# Mutating a minibinder against a bacterial GatB/YqeY domain-containing protein

Target sequence: MSLRDRLTEAMKTAMRAKDDITLATVRQVRSVVKNREIELKSELDDQGIGEVIASLVKQRRESIRMFAEAGRNDLAEKEERELQILLGFLPEQLTREEIAALVDRIVVESGAQGTKDMGRVMKLVMPHVAGRADGKLVNEAVRDRLSAA

Starting binder: DELEELYEDLRLQRKDKRRYYADLKAIAAERGASPALKKLLKEAKKQIRFYERQIKRVLKRLKQYRREERRRRQ

Co-folded model of the target and the binder:
Amino acid sequence: MSLRDRLTEAMKTAMRAKDDITLATVRQVRSVVKNREIELKSELDDQGIGEVIASLVKQRRESIRMFAEAGRNDLAEKEERELQILLGFLPEQLTREEIAALVDRIVVESGAQGTKDMGRVMKLVMPHVAGRADGKLVNEAVRDRLSAA
Amino acid sequence: DELEELYEDLRLQRKDKRRYYADLKAIAAERGASPALKKLLKEAKKQIRFYERQIKRVLKRLKQYRREERRRRQ
């Protein structure tokens, strides 16, 4: 089943269940996809739709941190519920331990020796995590590993 | 019919983004606007303007469709 079909089914299920949060979240994805397809004058495939969802995930993670830092846990919790709905359409996310192991392997293989190599290591790591990790956690893991060297 | 559905979806997205923007503005008024908060405000405002433009385009198409429908009924 295509990602487009999964989104359509999720919307129908949310409508029948009167699940307003899922319905609103899936509607956002569909609207962003549709507007991008109009701009490109072509349909997005599963990869393109996945990229839209990944960008919305990134926005939710930034919002959660901001609302939590401001003491607005009510807003952060709403964003978190929407984030989990979005993540349900993406591949399984890497754990902190998996990110750390990947970063260690790349640091060893690349010969990186310190924080001046930060940019080079990030460029090597990012293709391996595409859509499966919070970029902030990856950055922290690389910084931590290079500082420990 | 598809145009009407798209119109309502875009209006719902604009409403949700306006609420989100208002919540961020309230935080900025209370605590000041950090660089991270300024970035989120800017992005939200850009998205609201995008929805506003798309709503106008779809509404124009709806009005054209309704005029054509009236002519066919005559």

Every structure and outcome here is a computed prediction, and nothing was measured.

## 1. L37->I

Would L37->I make the binder better? Probably not; it looks worse than the parent sequence, meaning the best design so far. Both side chains rest against target M66 from the binder's second helix. Isoleucine branches closer to the backbone, which may spoil the fit.

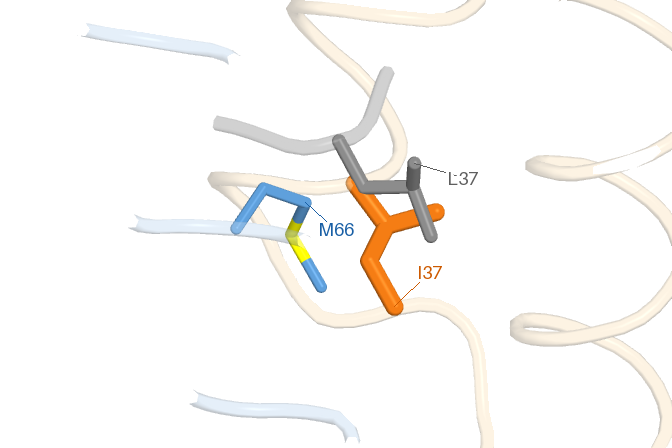
L37->I beside target M66, with the old side chain gray, the new one orange and target residues blue. These views use one predicted model apiece and draw its polar contacts as dashes; the description keeps to bonds found in a majority of the models.

## 2. D23->M

How does binding shift, if at all, with D23->M? It is predicted to shift downward. D23, in the binder's first helix, lies against target L75. Methionine might seem a natural partner for leucine, but the mutant cannot be placed reliably, leaving the cause unclear.

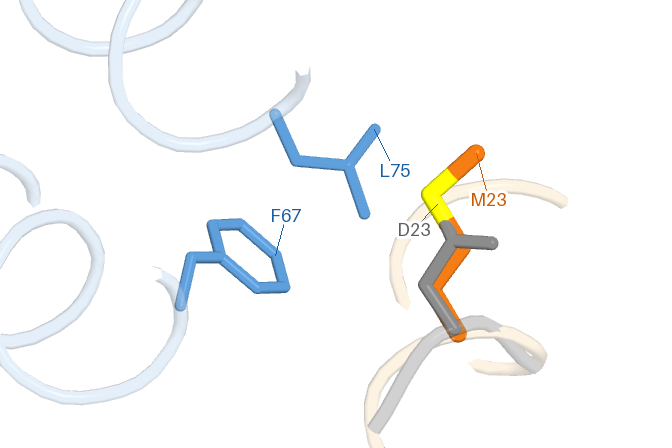
D23->M with target F67 and L75.

## 3. L40->F

Does L40->F improve binding? No, predicted binding stays about the same. The ring meets target E62 and M66 as leucine did, suggesting room for bulk. Elsewhere, binder D9 gains a salt bridge to target R30, while binder K39 loses its bridge to E62.

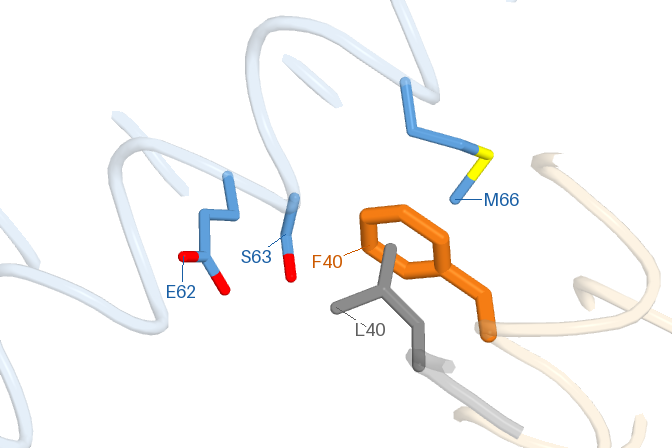
L40->F with target E62, S63 and M66.

## 4. R31->Y/L37->F

Weaker or stronger: the binder with R31->Y/L37->F? Far weaker, by prediction. In the parent sequence, R31 hydrogen-bonds to the backbone of target A70, and L37 touches target M66. The mutant has no trustworthy docked structure, and neither ring can be blamed individually.

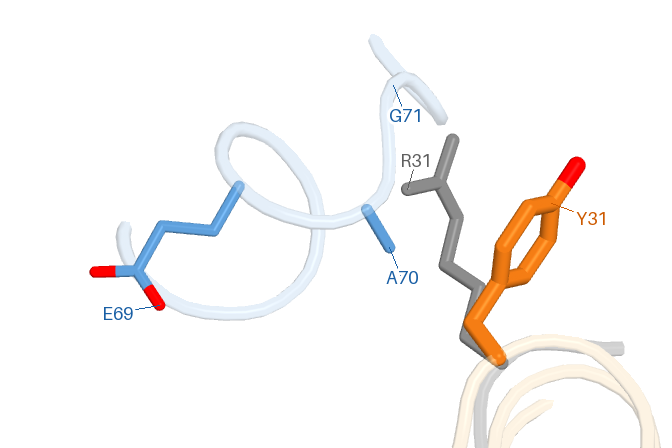
R31->Y with target E69, A70 and G71.

## 5. L6->F

Would ordering L6->F give you a better binder? Yes, a better one is predicted, and it becomes the parent sequence. L6, early in the first helix, has no lasting hold on the target, whereas phenylalanine reaches target K34. Lysine's long hydrocarbon stem can support a ring, which may outweigh binder R31 losing its hydrogen bond to target A70.

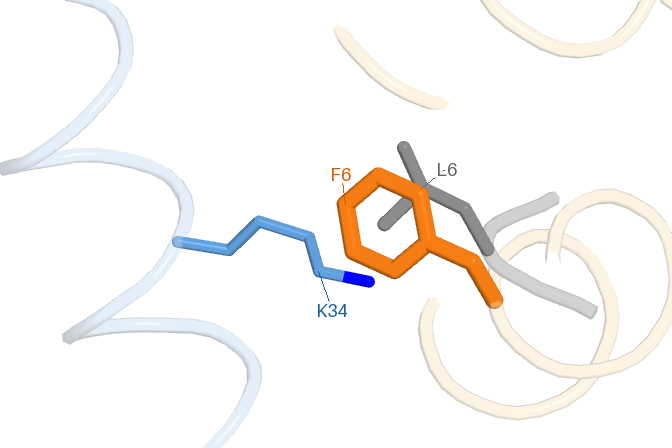
L6->F with target K34.

## 6. F50->P/Q54->Y

Is F50->P/Q54->Y a gain-of-affinity change? No, predicted affinity falls sharply. In the second helix, F50's contact with target N35 disappears, while tyrosine leans on N35, which Q54 only grazed. Proline may disrupt the helix and tyrosine may crowd the site, but this mutant cannot separate those effects.

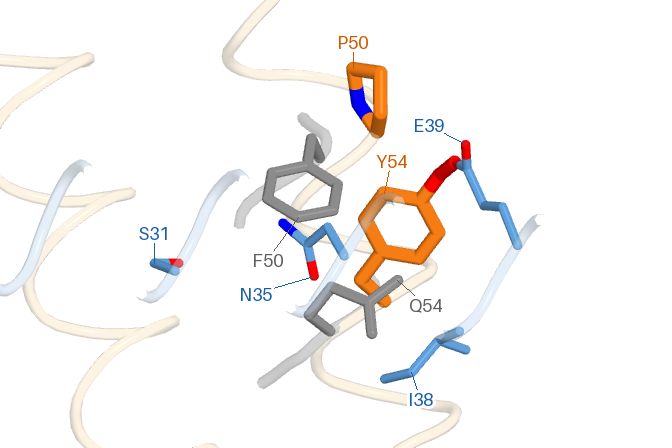
F50->P/Q54->Y with target S31, N35, I38 and E39.

## 7. K25->E

Would K25->E make the binder better? Probably not; it looks unchanged. Neither side chain engages the target from this first-helix position, which likely explains why reversing the charge matters little.

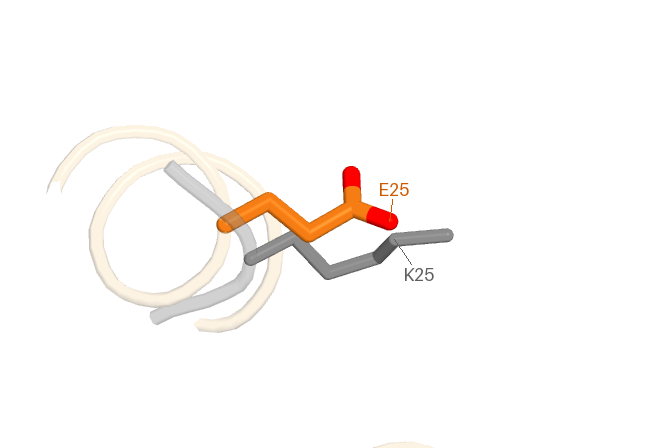
K25->E, with no target residue near enough to draw.

## 8. K63->L/Q64->E

Which way does K63->L/Q64->E move binding? In the prediction, it hardly moves. Both positions, late in the second helix, stay clear of the target. Binder F6 gains contact with target N35 and I38 while contacts elsewhere lapse, with no net benefit.

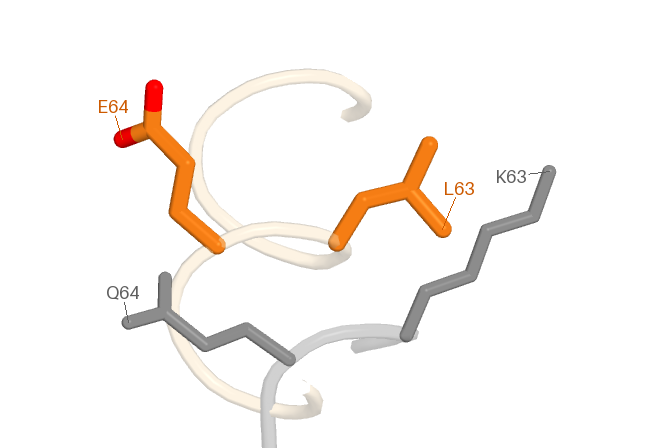
K63->L/Q64->E, with no target residue near enough to draw.

## 9. L40->R

Does L40->R make the binder hold the target better? No, modelled binding stays about level. Arginine lies along target E62 and M66, its stem apparently standing in for leucine, but forms no salt bridge with E62. As with phenylalanine, the position appears tolerant.

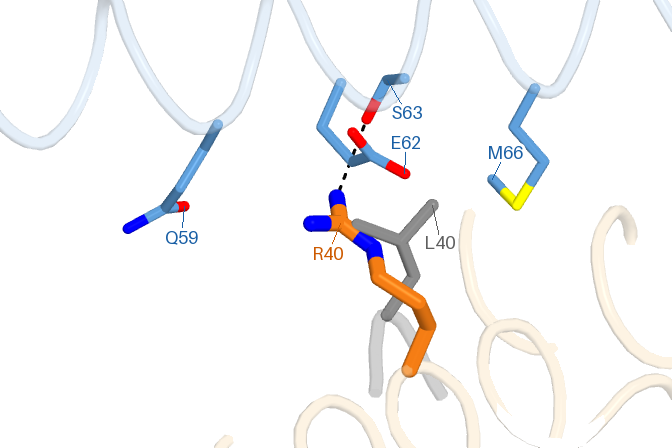
L40->R with target Q59, E62, S63 and M66.

## 10. K39->E

Is the binder weaker or stronger with K39->E? Weaker, the prediction says. K39, in the second helix, forms a salt bridge with target E62 despite sitting near target K58. Glutamate engages neither. The L40->F mutant lost that bridge harmlessly, so the cost here may come from bringing negative charge near E62.

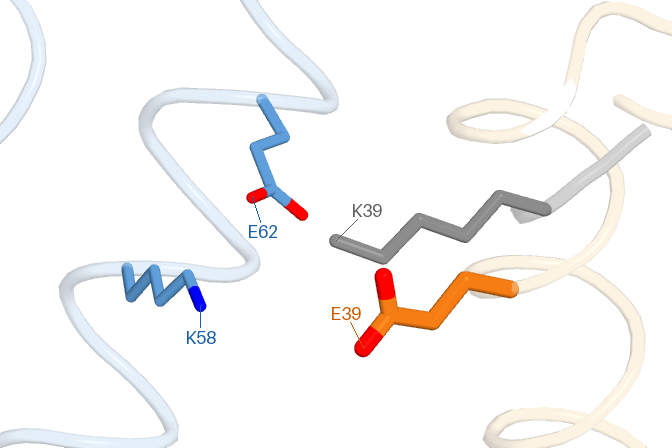
K39->E with target K58 and E62.

## 11. Q54->S

Would you get a better binder by ordering Q54->S? Yes, a predicted improvement, and it joins F6 in the parent sequence. Glutamine only brushes target N35 and I38, whereas serine hydrogen-bonds to N35. Binder F6 also gains contact with I38, so a short polar side chain may let the two surfaces settle together.

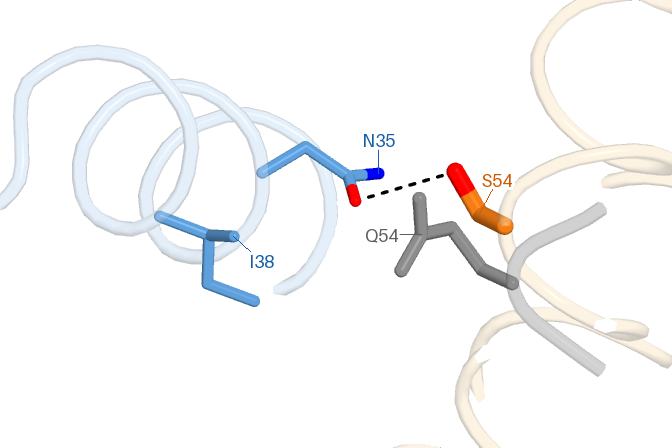
Q54->S with target N35 and I38.

## 12. L37->H

Is L37->H a gain-of-affinity substitution? No, it reduces computed affinity. Histidine still touches target M66, and contacts even return elsewhere. A flat, polar ring is presumably a poorer match for methionine than leucine is.

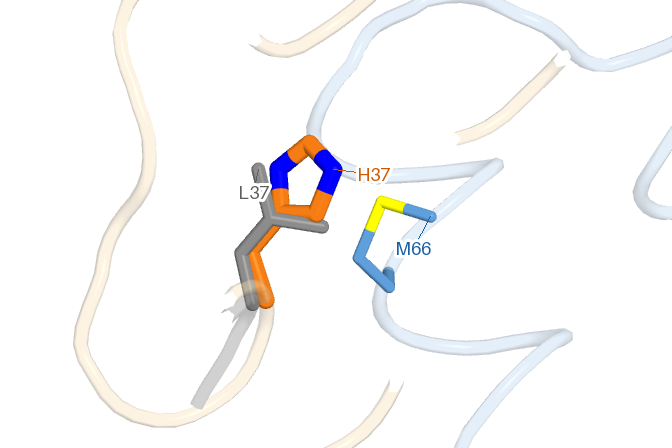
L37->H with target M66.

## 13. L37->Y/E43->D

Would L37->Y/E43->D improve the binder? Probably not; it looks far worse. Tyrosine keeps the contact with target M66 and adds a hydrogen bond to its backbone. Aspartate withdraws from the like-charged target E62, but binder K39 loses its bridge there. These contacts do not explain so large a drop or single out either mutation, although every mutant replacing L37 has fared worse.

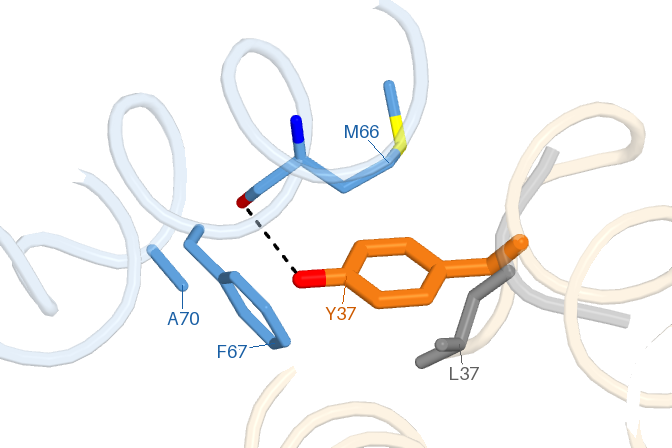
L37->Y with target M66, F67 and A70.

## 14. E5->D

How does binding respond to E5->D? No real shift is predicted. E5, near the start of the first helix, forms a salt bridge with target R30, which the shorter aspartate scarcely reaches. Binder D9 still pairs with R30, perhaps making E5's bridge dispensable.

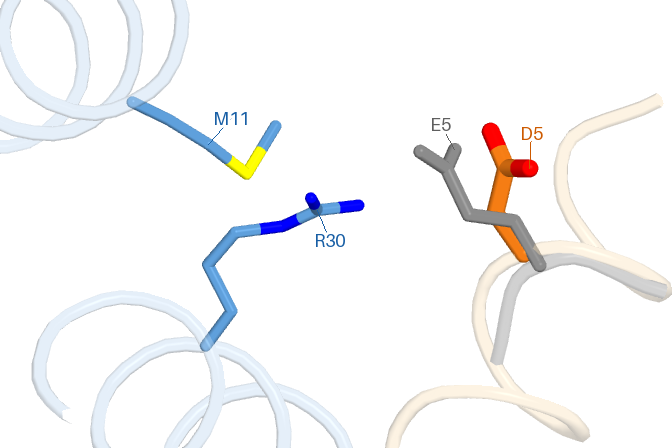
E5->D with target M11 and R30.

## 15. D9->T

Does D9->T help the binder bind? No, it is expected to bind worse. From the first helix, D9 bridges target R27 and R30, while uncharged threonine merely touches R27. Binder E5 also loses its bridge to R30, so the likely cost is leaving these arginines without acidic partners.

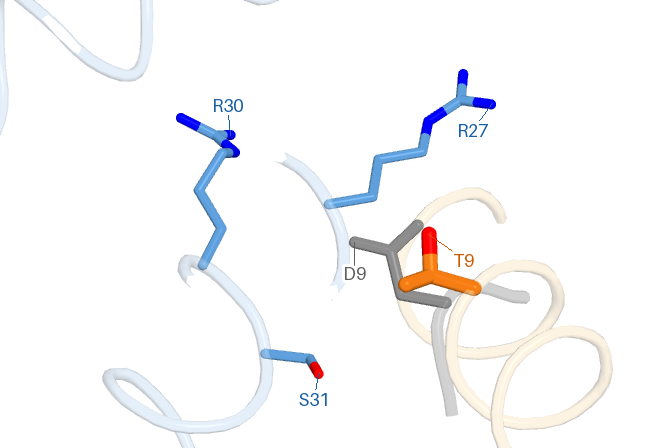
D9->T with target R27, R30 and S31.

## 16. F6->Y

Weaker or stronger with F6->Y? Predicted to be weaker. Tyrosine keeps the ring's contacts with target K34, N35 and I38 and adds a hydrogen bond to N35. The contacts alone do not explain the loss, though the hydroxyl may give up more in contact with water than it recovers.

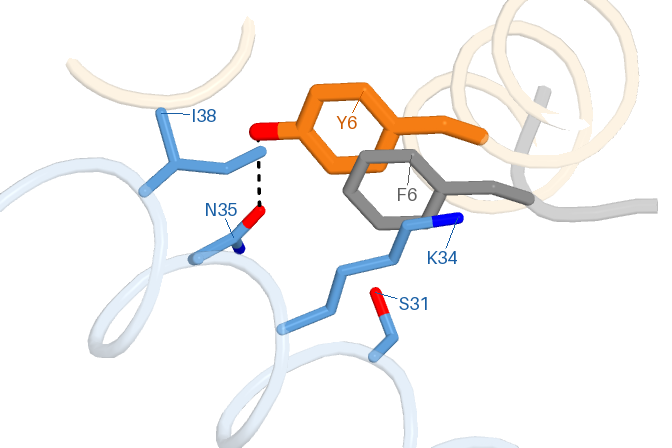
F6->Y with target S31, K34, N35 and I38.

## 17. R11->L/R61->W

Would ordering R11->L/R61->W give you a better binder? Yes, according to the prediction, and both mutations enter the parent sequence. Position 11, in the first helix, stays off the target. In the second helix, tryptophan reaches target I38, which R61 did not engage. Covering that hydrophobic side chain is a plausible benefit, but neither mutation is tested alone.

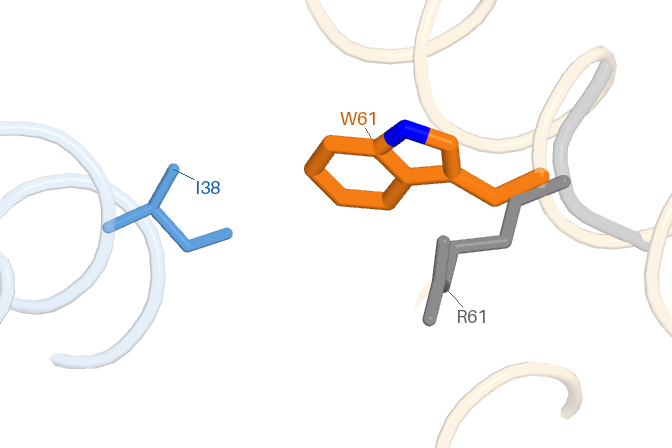
R61->W with target I38.

## 18. S54->L

Does S54->L bring a gain in affinity? No, it greatly reduces predicted affinity. Leucine presses against target N35 but cannot make serine's hydrogen bond, and binder F6 loses touch with N35. Glutamine also lacked that bond, so leucine's branched, nonpolar bulk may add to the penalty.

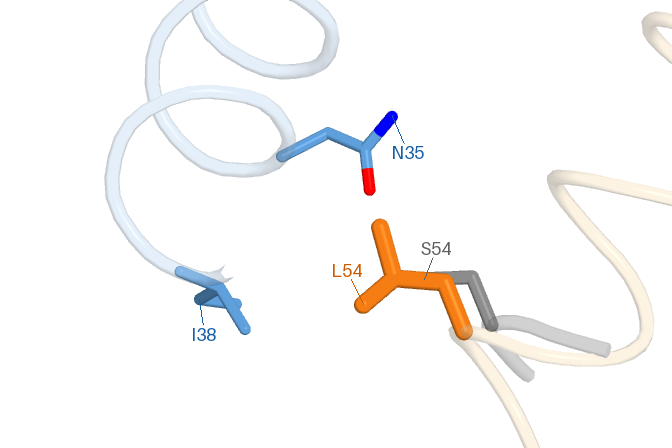
S54->L with target N35 and I38.

## The resulting design

The best design carries L6->F/R11->L/Q54->S/R61->W. It is predicted to be far better than the starting binder, and its interface is modelled with confidence.

Final binder: DELEEFYEDLLLQRKDKRRYYADLKAIAAERGASPALKKLLKEAKKQIRFYERSIKRVLKWLKQYRREERRRRQ

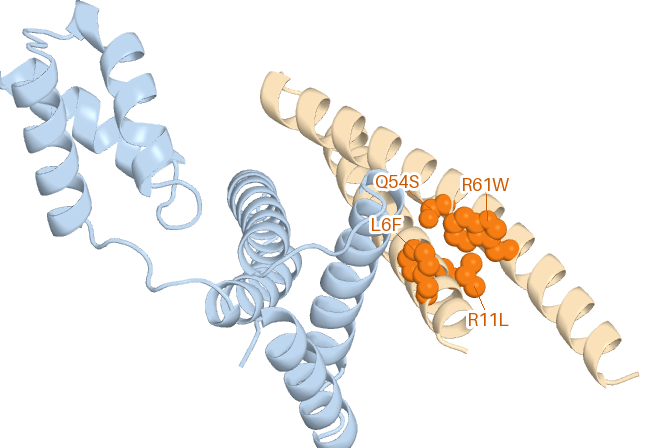
The whole final complex, with the target pale blue, the binder pale orange and the side chains that differ from the start as orange spheres.

## What this target wants

The predicted gains cluster around target K34, N35 and I38. There the predictions favor phenylalanine at binder position 6 and a small hydrogen-bonding serine at 54. They also favor W61 over target I38, with the caveat that it arrives together with L11.

Elsewhere, they favor keeping an acid at binder position 9 for target R27 and R30, leucine at 37 for target M66, and lysine at 39 for target E62. Binder Y20, L24 and I27 cover target F67, and binder Q13 and Q47 meet target Q28 and Q59, but none of these is tested. Binder positions 5, 25, 40, 63 and 64 tolerate the changes tried.

The predictions argue against tyrosine at binder position 6, threonine at 9, methionine at 23, glutamate at 39, leucine at 54 and every tested replacement of L37. They also disfavor the pairs that replace R31 or F50. An extra hydrogen bond is not enough in itself: the favored side chains appear to match their site in size and shape as well as chemistry.